Q: The target is a DUF4352 domain-containing protein from Catenulispora pinisilvae.

Target sequence: MTSSDTDSPAAPASTSSPTTNAPMYKLTDVVTEGGFKLKINSIQLPWNPPAGSQFTPAPTRAWLLMDFQVTNVGGQPSMFDTIGAFDLRDNTNASHLTSVVSGDTLPAAKKFEDQEVAPGATVGGEVVFDVPVNGAPFRLIYSGNMWHASQTPPVISLSK

Starting minibinder: MSKEVKKEVTLGEVTLELVRNPETGTHELIVSKDGKEIIRVTDDEDQIARYFKDYYDFVEKALR

A model of the two together, with the target as the first chain:
Amino acid sequence: MTSSDTDSPAAPASTSSPTTNAPMYKLTDVVTEGGFKLKINSIQLPWNPPAGSQFTPAPTRAWLLMDFQVTNVGGQPSMFDTIGAFDLRDNTNASHLTSVVSGDTLPAAKKFEDQEVAPGATVGGEVVFDVPVNGAPFRLIYSGNMWHASQTPPVISLSK
Amino acid sequence: MSKEVKKEVTLGEVTLELVRNPETGTHELIVSKDGKEIIRVTDDEDQIARYFKDYYDFVEKALR
């Protein structure tokens, strides 16, 4: 054992300096917040738009595709909008919201459209985040309908 | 504590903040560039969320 291993502060201290956040949930967990139950079906990083798309990732960027579904578990119709619901954080704690430019490259049948969701209903689709190529690991701060979210919304680690 | 920040994002040198003022019950979009506030809009929560989305989309497109 090297002396650094024996004298180290608890090793998790620097990794747990999730500089501002610690992961609370795994990618596979179903998480409820802001009146909506979220299930992340998959992520793809990097994701590239279909051939011939007008826009593609810039050289220092990568696109992260998230396929998800949400269920309104409240008693009232409620708006689900992805810019309010999702705040993707990179390894510098920089915030990345869903990208309209990248999202517009998705096929219409897959692209999630912001919408009002009836009580008990489930809706889903895909969104894209435009992130730094070296930004991993990523974590998602999930608010659901942000006007109904707690002051400390749950965080989902996107590491598999 | 005069404000509650509900969403904050920085795109390049532009920062957008969506806030609720608990003292007045109002909701605001604050846009800053290079650390200087350039826009402040006050409205009800639904309209402020729409302004936030529109400005976010506008700035994102402008950076491309």
């Amino acid at each position: 054992m090297t002396s650094s291993d024996t004298d180290s502060p608890a090793a998790p201290a620097s990794t747990s300096s999730p500089t501002t956040n610690a992961p609370m949930y795994k990618l596979t967990d179903v998480v409820t917040e802001g009146g909506f139950k979220l299930k992340i079906n998959s992520i793809q990083l990097p994701w590239n738009p279909p051939a011939g798309s007008q826009f593609t990732p810039a050289p220092t960027r990568a696109w992260l595709l998230m396929d998800f579904q949400v269920t309104n578990v409240g008693g009232q119709p409620s708006m689900f909008d992805t810019i309010g619901a999702f705040d993707l954080r990179d390894n510098t704690n920089a915030s990345h919201l869903t990208s309209v430019v990248s999202g517009d490259t998705l096929p219409a049948a897959k692209k999630f459209e912001d919408q009002e969701v009836a009580p008990g209903a489930t809706v889903g689709g895909e969104v894209v985040f435009d992130v730094p190529v070296n930004g991993a690991p990523f974590r998602l701060i999930y608010s659901g309908n942000m006007w109904h979210a707690s002051q400390t919304p749950p965080v989902i680690s996107l590491s598999k | 504590m005069s404000k509650e920040v509900k969403k904050e994002v920085t795109l390049g040198e532009v920062t957008l903040e969506l806030v609720r003022n608990p003292e007045t019950g109002t909701h605001e979009l604050i846009v800053s560039k290079d650390g200087k506030e350039i826009i402040r809009v006050t409205d009800d929560e639904d309209q402020i969320a729409r302004y936030f989305k529109d400005y976010y989309d506008f700035v994102e497109k402008a950076l491309r």

A: All structures and binding outcomes here are computed predictions, with no measured affinities behind them.

Q: Does Lys6Leu+Tyr56Trp in the binder improve predicted binding, or is it a liability?

A: It's a large liability, and no reliable complex is predicted. In the starting design, Lys6 on the first strand rests against the target's Trp147. Tyr56, on the helix, lies against the target's Ile83 and Leu97 and hydrogen-bonds to the backbone of Leu97 and Thr98. Tryptophan is bulkier and lacks the hydroxyl, while leucine is shorter than lysine and uncharged. Either could be responsible.

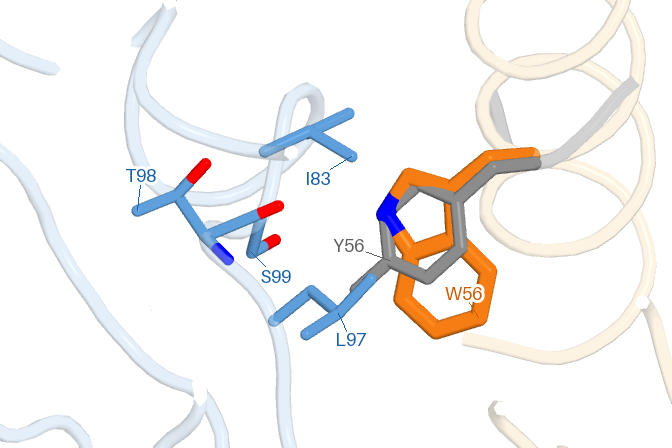
Tyr56Trp is overlaid on the earlier pose near target Ile83, Leu97 and Thr98, with the old side chain gray, the new one orange and target residues blue. The close-ups each come from a single predicted structure, whose polar contacts are dashed; the text counts only contacts that most of the models share.

Q: How does Glu4Leu+Glu8Ile alter the modelled interaction?

A: It is enhanced, and this design becomes the current lead. Glu4 gives up a hydrogen bond to target Gln151, Glu8 gives up a glancing contact with target Ser95, and neither replacement consistently reaches the target. The benefit may be indirect, perhaps from a steadier first strand or less negative charge. Elsewhere, binder Lys6, Arg20 and Glu45 gain contacts with target Ala149, Trp147 and His148, respectively.

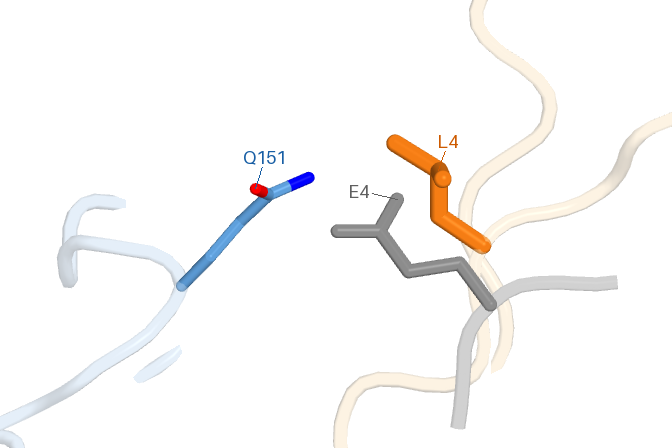
Glu4Leu is shown with target Gln151.

Q: Any predicted binding penalty from Phe52Tyr+Asp57Trp?

A: Yes, a heavy one, leaving no dependable binding mode. In the current lead, these helix positions meet nonpolar target residues: Phe52 touches Ile83 and Met146, and Asp57 touches Val100. An added hydroxyl may be hard to bury there, or tryptophan may be too large, but the pair doesn't separate those explanations.

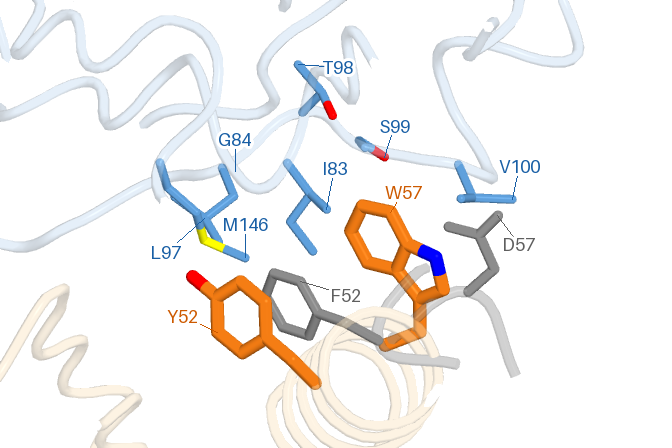
Phe52Tyr+Asp57Trp is shown near target Ile83, Val100 and Met146.

Q: Is Tyr56Lys+Lys61Leu expected to raise, lower or preserve binding?

A: It preserves predicted binding, in an altered pose, and isn't kept. Lys56 retains tyrosine's contacts with target Ile83 and the Thr98 backbone but loses Leu97, which binder Phe52 picks up. Leu61 touches target Val101 as well as Val100, while binder Arg64 loses its salt bridge to target Asp130. Gains and losses may cancel, and a ring at 56 seems dispensable in this combination.

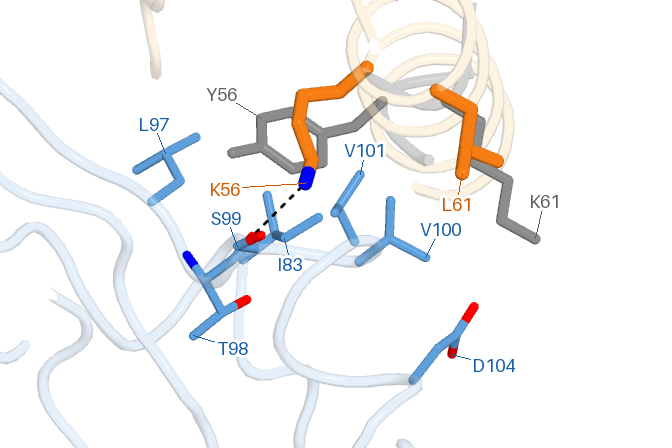
Tyr56Lys+Lys61Leu is shown beside target Ile83, Leu97, Thr98, Val100 and Val101.

Q: Does Phe52Gln make the modelled association less stable?

A: Yes, much less stable, with no credible placement for the binder. This substitution comes alone, so the loss belongs to position 52. Trading phenylalanine's ring for a polar amide probably removes hydrophobic packing against target Ile83 and Met146, and may also weaken the binder's own core.

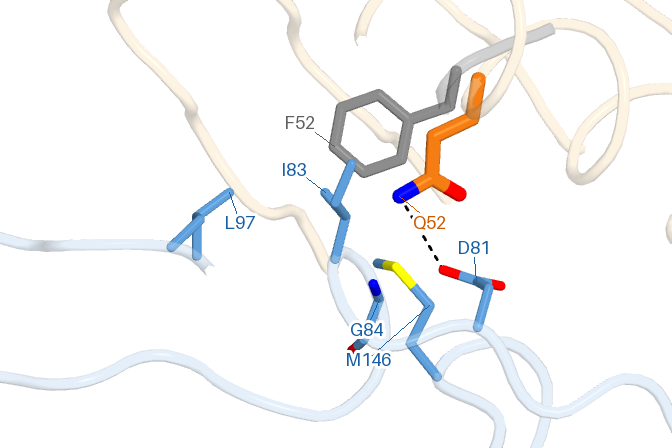
Phe52Gln is shown near target Ile83, Leu97 and Met146.

Q: Does Glu45Asn help or hurt predicted binding?

A: Neither; it's neutral, and the current lead stays. Glu45, on the helix, touches target Trp147 and His148 and hydrogen-bonds to both. The shorter, uncharged asparagine only leans on Trp147. The binder resettles, bringing its Ala49 against Trp147 and its Lys6 to the backbone of target Met146, which may compensate.

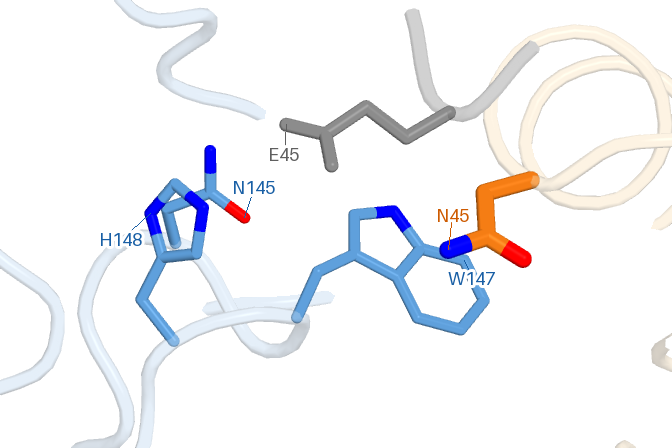
Glu45Asn is shown with target Asn145, Trp147 and His148.

Q: What does Arg20Leu+Phe52Lys do to the predicted interaction?

A: It is greatly diminished, and no trustworthy complex emerges. In the current lead, Arg20 on the second strand lies against target Trp147, and Phe52 meets target Ile83 and Met146. Putting a charge on that nonpolar patch is the likelier problem, given the result with glutamine, though Leu20 may contribute.

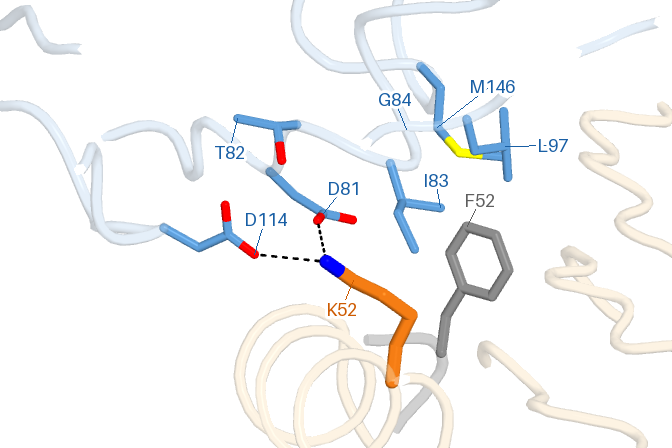
Phe52Lys is shown near target Asp81, Ile83 and Met146.

Q: Any computed binding penalty from His27Ala+Ala49Thr?

A: None; it's a bonus, and both substitutions enter the current lead. Ala27, on the third strand, still touches target Trp147 despite being smaller. On the helix, Ala49 only grazes the target, whereas Thr49 contacts target Asp81 and hydrogen-bonds to Trp147. The binder also moves, and its Lys6 gains hydrogen bonds to target Gln151 and the Met146 backbone. More room and a polar partner for the tryptophan could both help, but neither substitution appears alone.

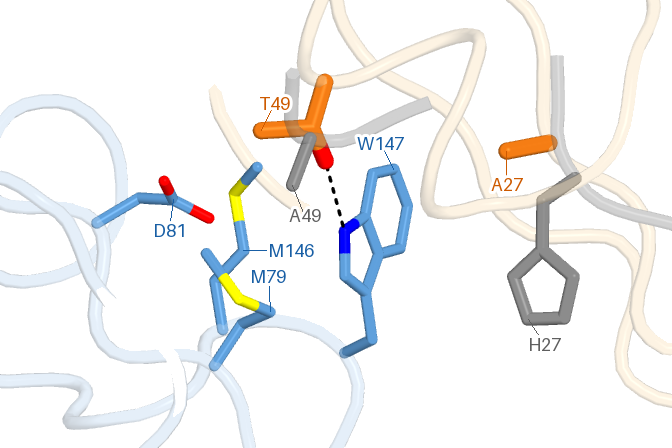
His27Ala+Ala49Thr is shown around target Asp81, Met146 and Trp147.

Q: Does Lys7Pro+Glu60Arg raise, lower or preserve predicted binding?

A: It lowers it sharply. Binder Lys7 hydrogen-bonds to the backbone of target Gly84. Proline has neither that side chain nor a backbone NH, and in the rearranged complex it meets target Ile141 and Pro153. Arg60 swaps glutamate's hydrogen bonds to target Ser99 and Val100 for ones to His96 and Asp130, but sits near the target's like-charged Arg61. A distorted strand and charge repulsion are both plausible causes.

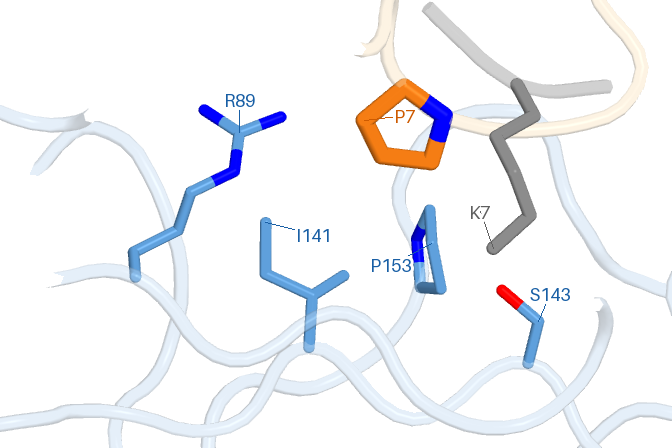
Lys7Pro is shown near target Ile141 and Pro153, with the old binder overlaid on the new pose.

Q: Is the association predicted to be less stable with Thr24Ala?

A: No, stability is about the same, and Thr24 stays. Neither side chain at this loop position makes lasting contact with the target, which probably explains the indifference.

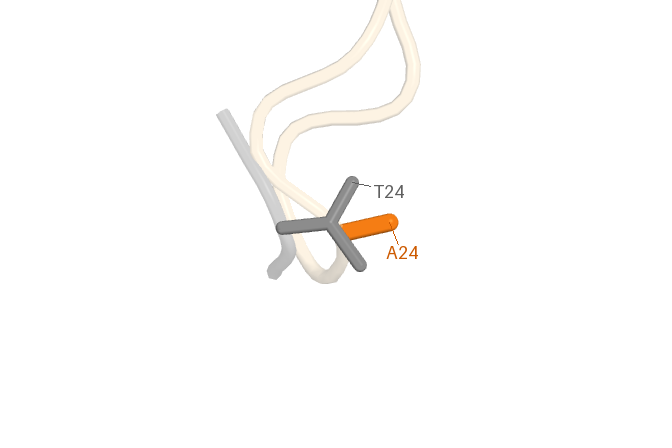
Thr24Ala is shown with no target residue close enough to draw.

Q: Is Leu4Ile+Val9Thr+Glu45Gln an improvement or a liability for modelled binding?

A: It's a serious liability. In the current lead, Leu4 touches target Gln151 and Val9 touches target Leu97; their replacements lose both contacts. Gln45 stays against target Trp147, but the binder shifts and its Lys6 lets go of target Met146, Trp147 and Ala149. Since position 45 tolerates asparagine in an earlier lead, the first-strand changes are more suspect, although none is isolated.

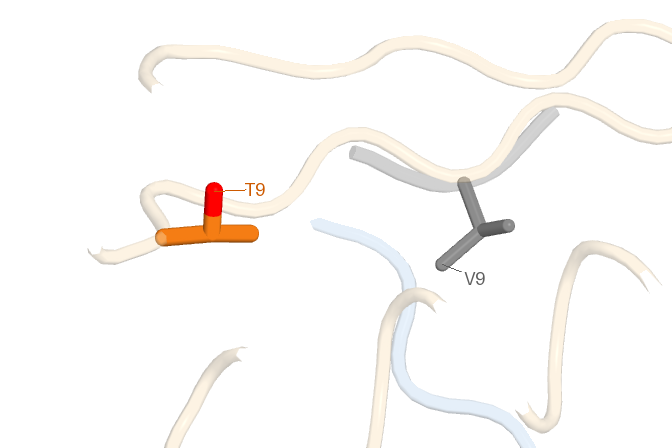
Val9Thr is shown with the old binder overlaid on the new pose and no target residue close enough to draw.

Q: How does Glu60Phe change the computed interaction?

A: It leaves it essentially unaltered and isn't carried forward. Glutamate's hydrogen bonds to target Ser99 and the Val100 backbone disappear, and phenylalanine merely brushes the target's Arg61 and Asp130. Those bonds apparently add little, so their loss alone is unlikely to explain Lys7Pro+Glu60Arg.

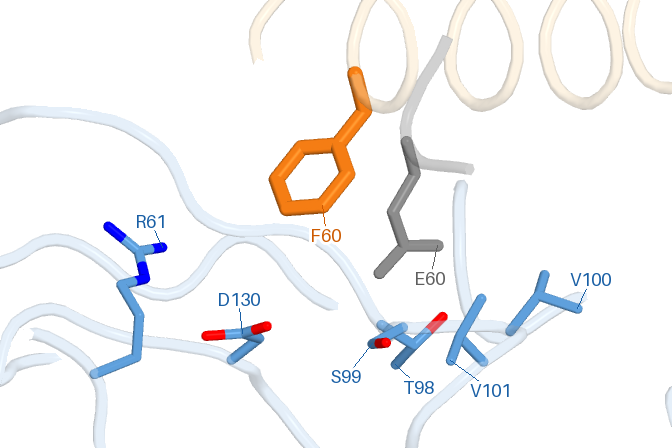
Glu60Phe is shown near target Arg61, Ser99, Val100 and Asp130.

Q: Any penalty to expected binding from Leu18Phe+Glu45Arg?

A: Yes, a large one. Phe18, on the second strand, still touches target Met146 and Trp147, and Arg45 still touches Trp147. However, the binder is displaced, and its Lys6 again loses target Met146, Trp147 and Ala149. Both replacements are larger, so crowding around the tryptophan is a reasonable inference, though the charge reversal could also matter.

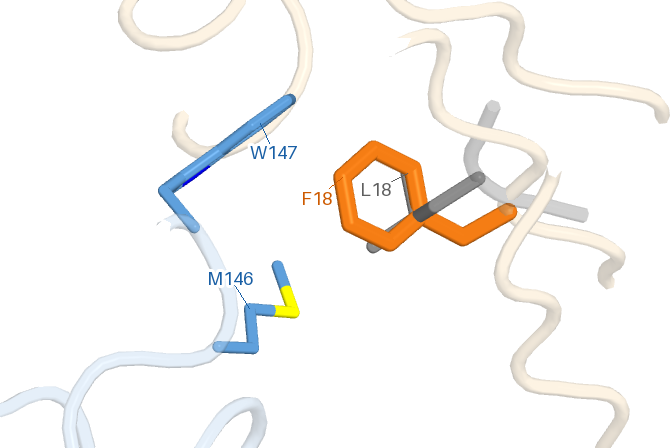
Leu18Phe is shown against target Met146 and Trp147.

Q: Does Lys61Arg raise, lower or preserve modelled binding?

A: It raises it, and joins the current lead. Near the end of the helix, Lys61 rests against target Val101, whereas arginine forms a salt bridge with target Asp104. Its longer reach and broad guanidinium group probably suit that carboxylate. Binder Tyr56 also gains contacts with target Thr98 and Val100, and Lys7 gains a hydrogen bond to the backbone of target Ile83.

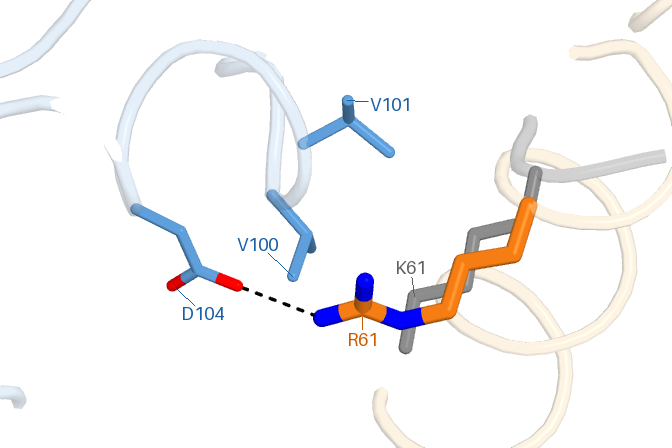
Lys61Arg is shown with target Val100, Val101 and Asp104.

Q: Does Arg20Lys+Ser32Tyr+Arg64Gln make the predicted association less stable?

A: No, it becomes more stable, and all three enter the current lead. Lys20 keeps arginine's contact with target Trp147, and position 32 on the third strand has no persistent target contact before or after. At the binder's tail, Gln64 gives up the salt bridge to target Asp130, keeps Val101 and adds Phe55. A shorter, neutral side chain may fit better there, but the credit can't be divided.

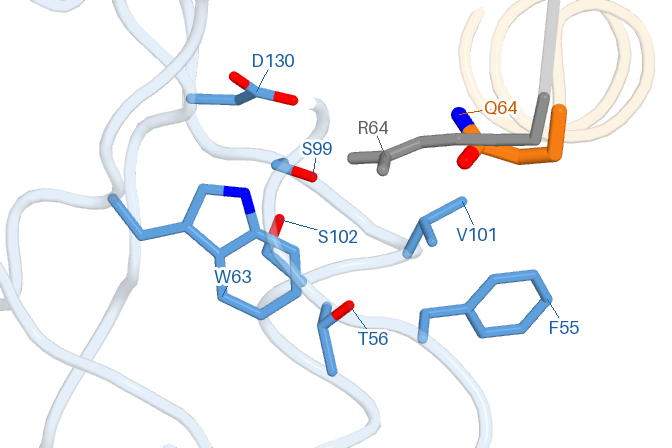
Arg64Gln is shown near target Phe55, Val101 and Asp130.

Q: Does Ile8Glu+Asp46Asn+Gln64Arg improve predicted binding, or is it a liability?

A: It's a liability, so the current lead stands. Glu8 loses a faint contact with target Ser95, and Asn46 on the helix gains one with target Met79. Arg64 recovers target Asp130 but leaves Phe55, while binder Tyr56 loses target Thr98 and Val100. The result fits a preference for Ile8 or Gln64 without proving either, and the restored salt bridge isn't enough to offset the cost.

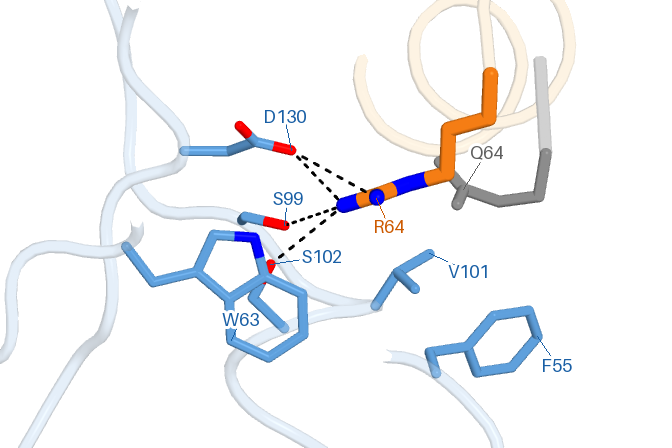
Gln64Arg is shown near target Phe55, Val101 and Asp130.

Q: Which design is best overall?

A: The one carrying Glu4Leu+Glu8Ile+Arg20Lys+His27Ala+Ser32Tyr+Ala49Thr+Lys61Arg+Arg64Gln. It is predicted to bind far better than the starting design, with a confidently modelled interface.

Final sequence: MSKLVKKIVTLGEVTLELVKNPETGTAELIVYKDGKEIIRVTDDEDQITRYFKDYYDFVERALQ

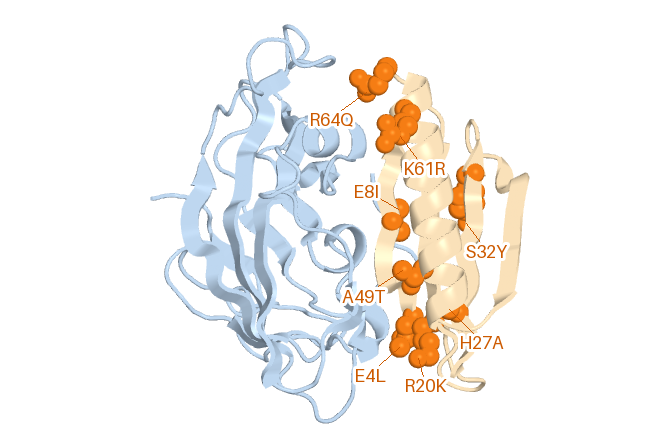
The whole final complex is shown with the target pale blue, the binder pale orange and side chains that differ from the start as orange spheres.

Q: What does this target want from a binder?

A: The predictions favor a close fit around the target's Met146 and Trp147, supplied by binder Leu18, Lys20, a small Ala27 and a hydrogen-bonding Thr49. On the binder's first strand, they favor keeping Lys6 and Lys7 for hydrogen bonds to the target backbone, and nonpolar Val9 against target Leu97.

Along the helix, the clearest preferences are hydrophobic Phe52 against target Ile83 and arginine at 61 to reach target Asp104. The best design also has Lys53 pairing with target Asp81 and Asp114, Tyr56 covering target Ile83, Leu97 and Val100, and neutral Gln64 beside target Phe55. Binder positions 24, 45 and 60 each tolerate the one substitution made there alone.

The predictions argue most firmly against a polar replacement for Phe52. With less certainty, because these changes come in combinations, they also disfavor proline at 7, threonine at 9, arginine at 60, tryptophan at 56 or 57, and extra bulk beside the target's Trp147.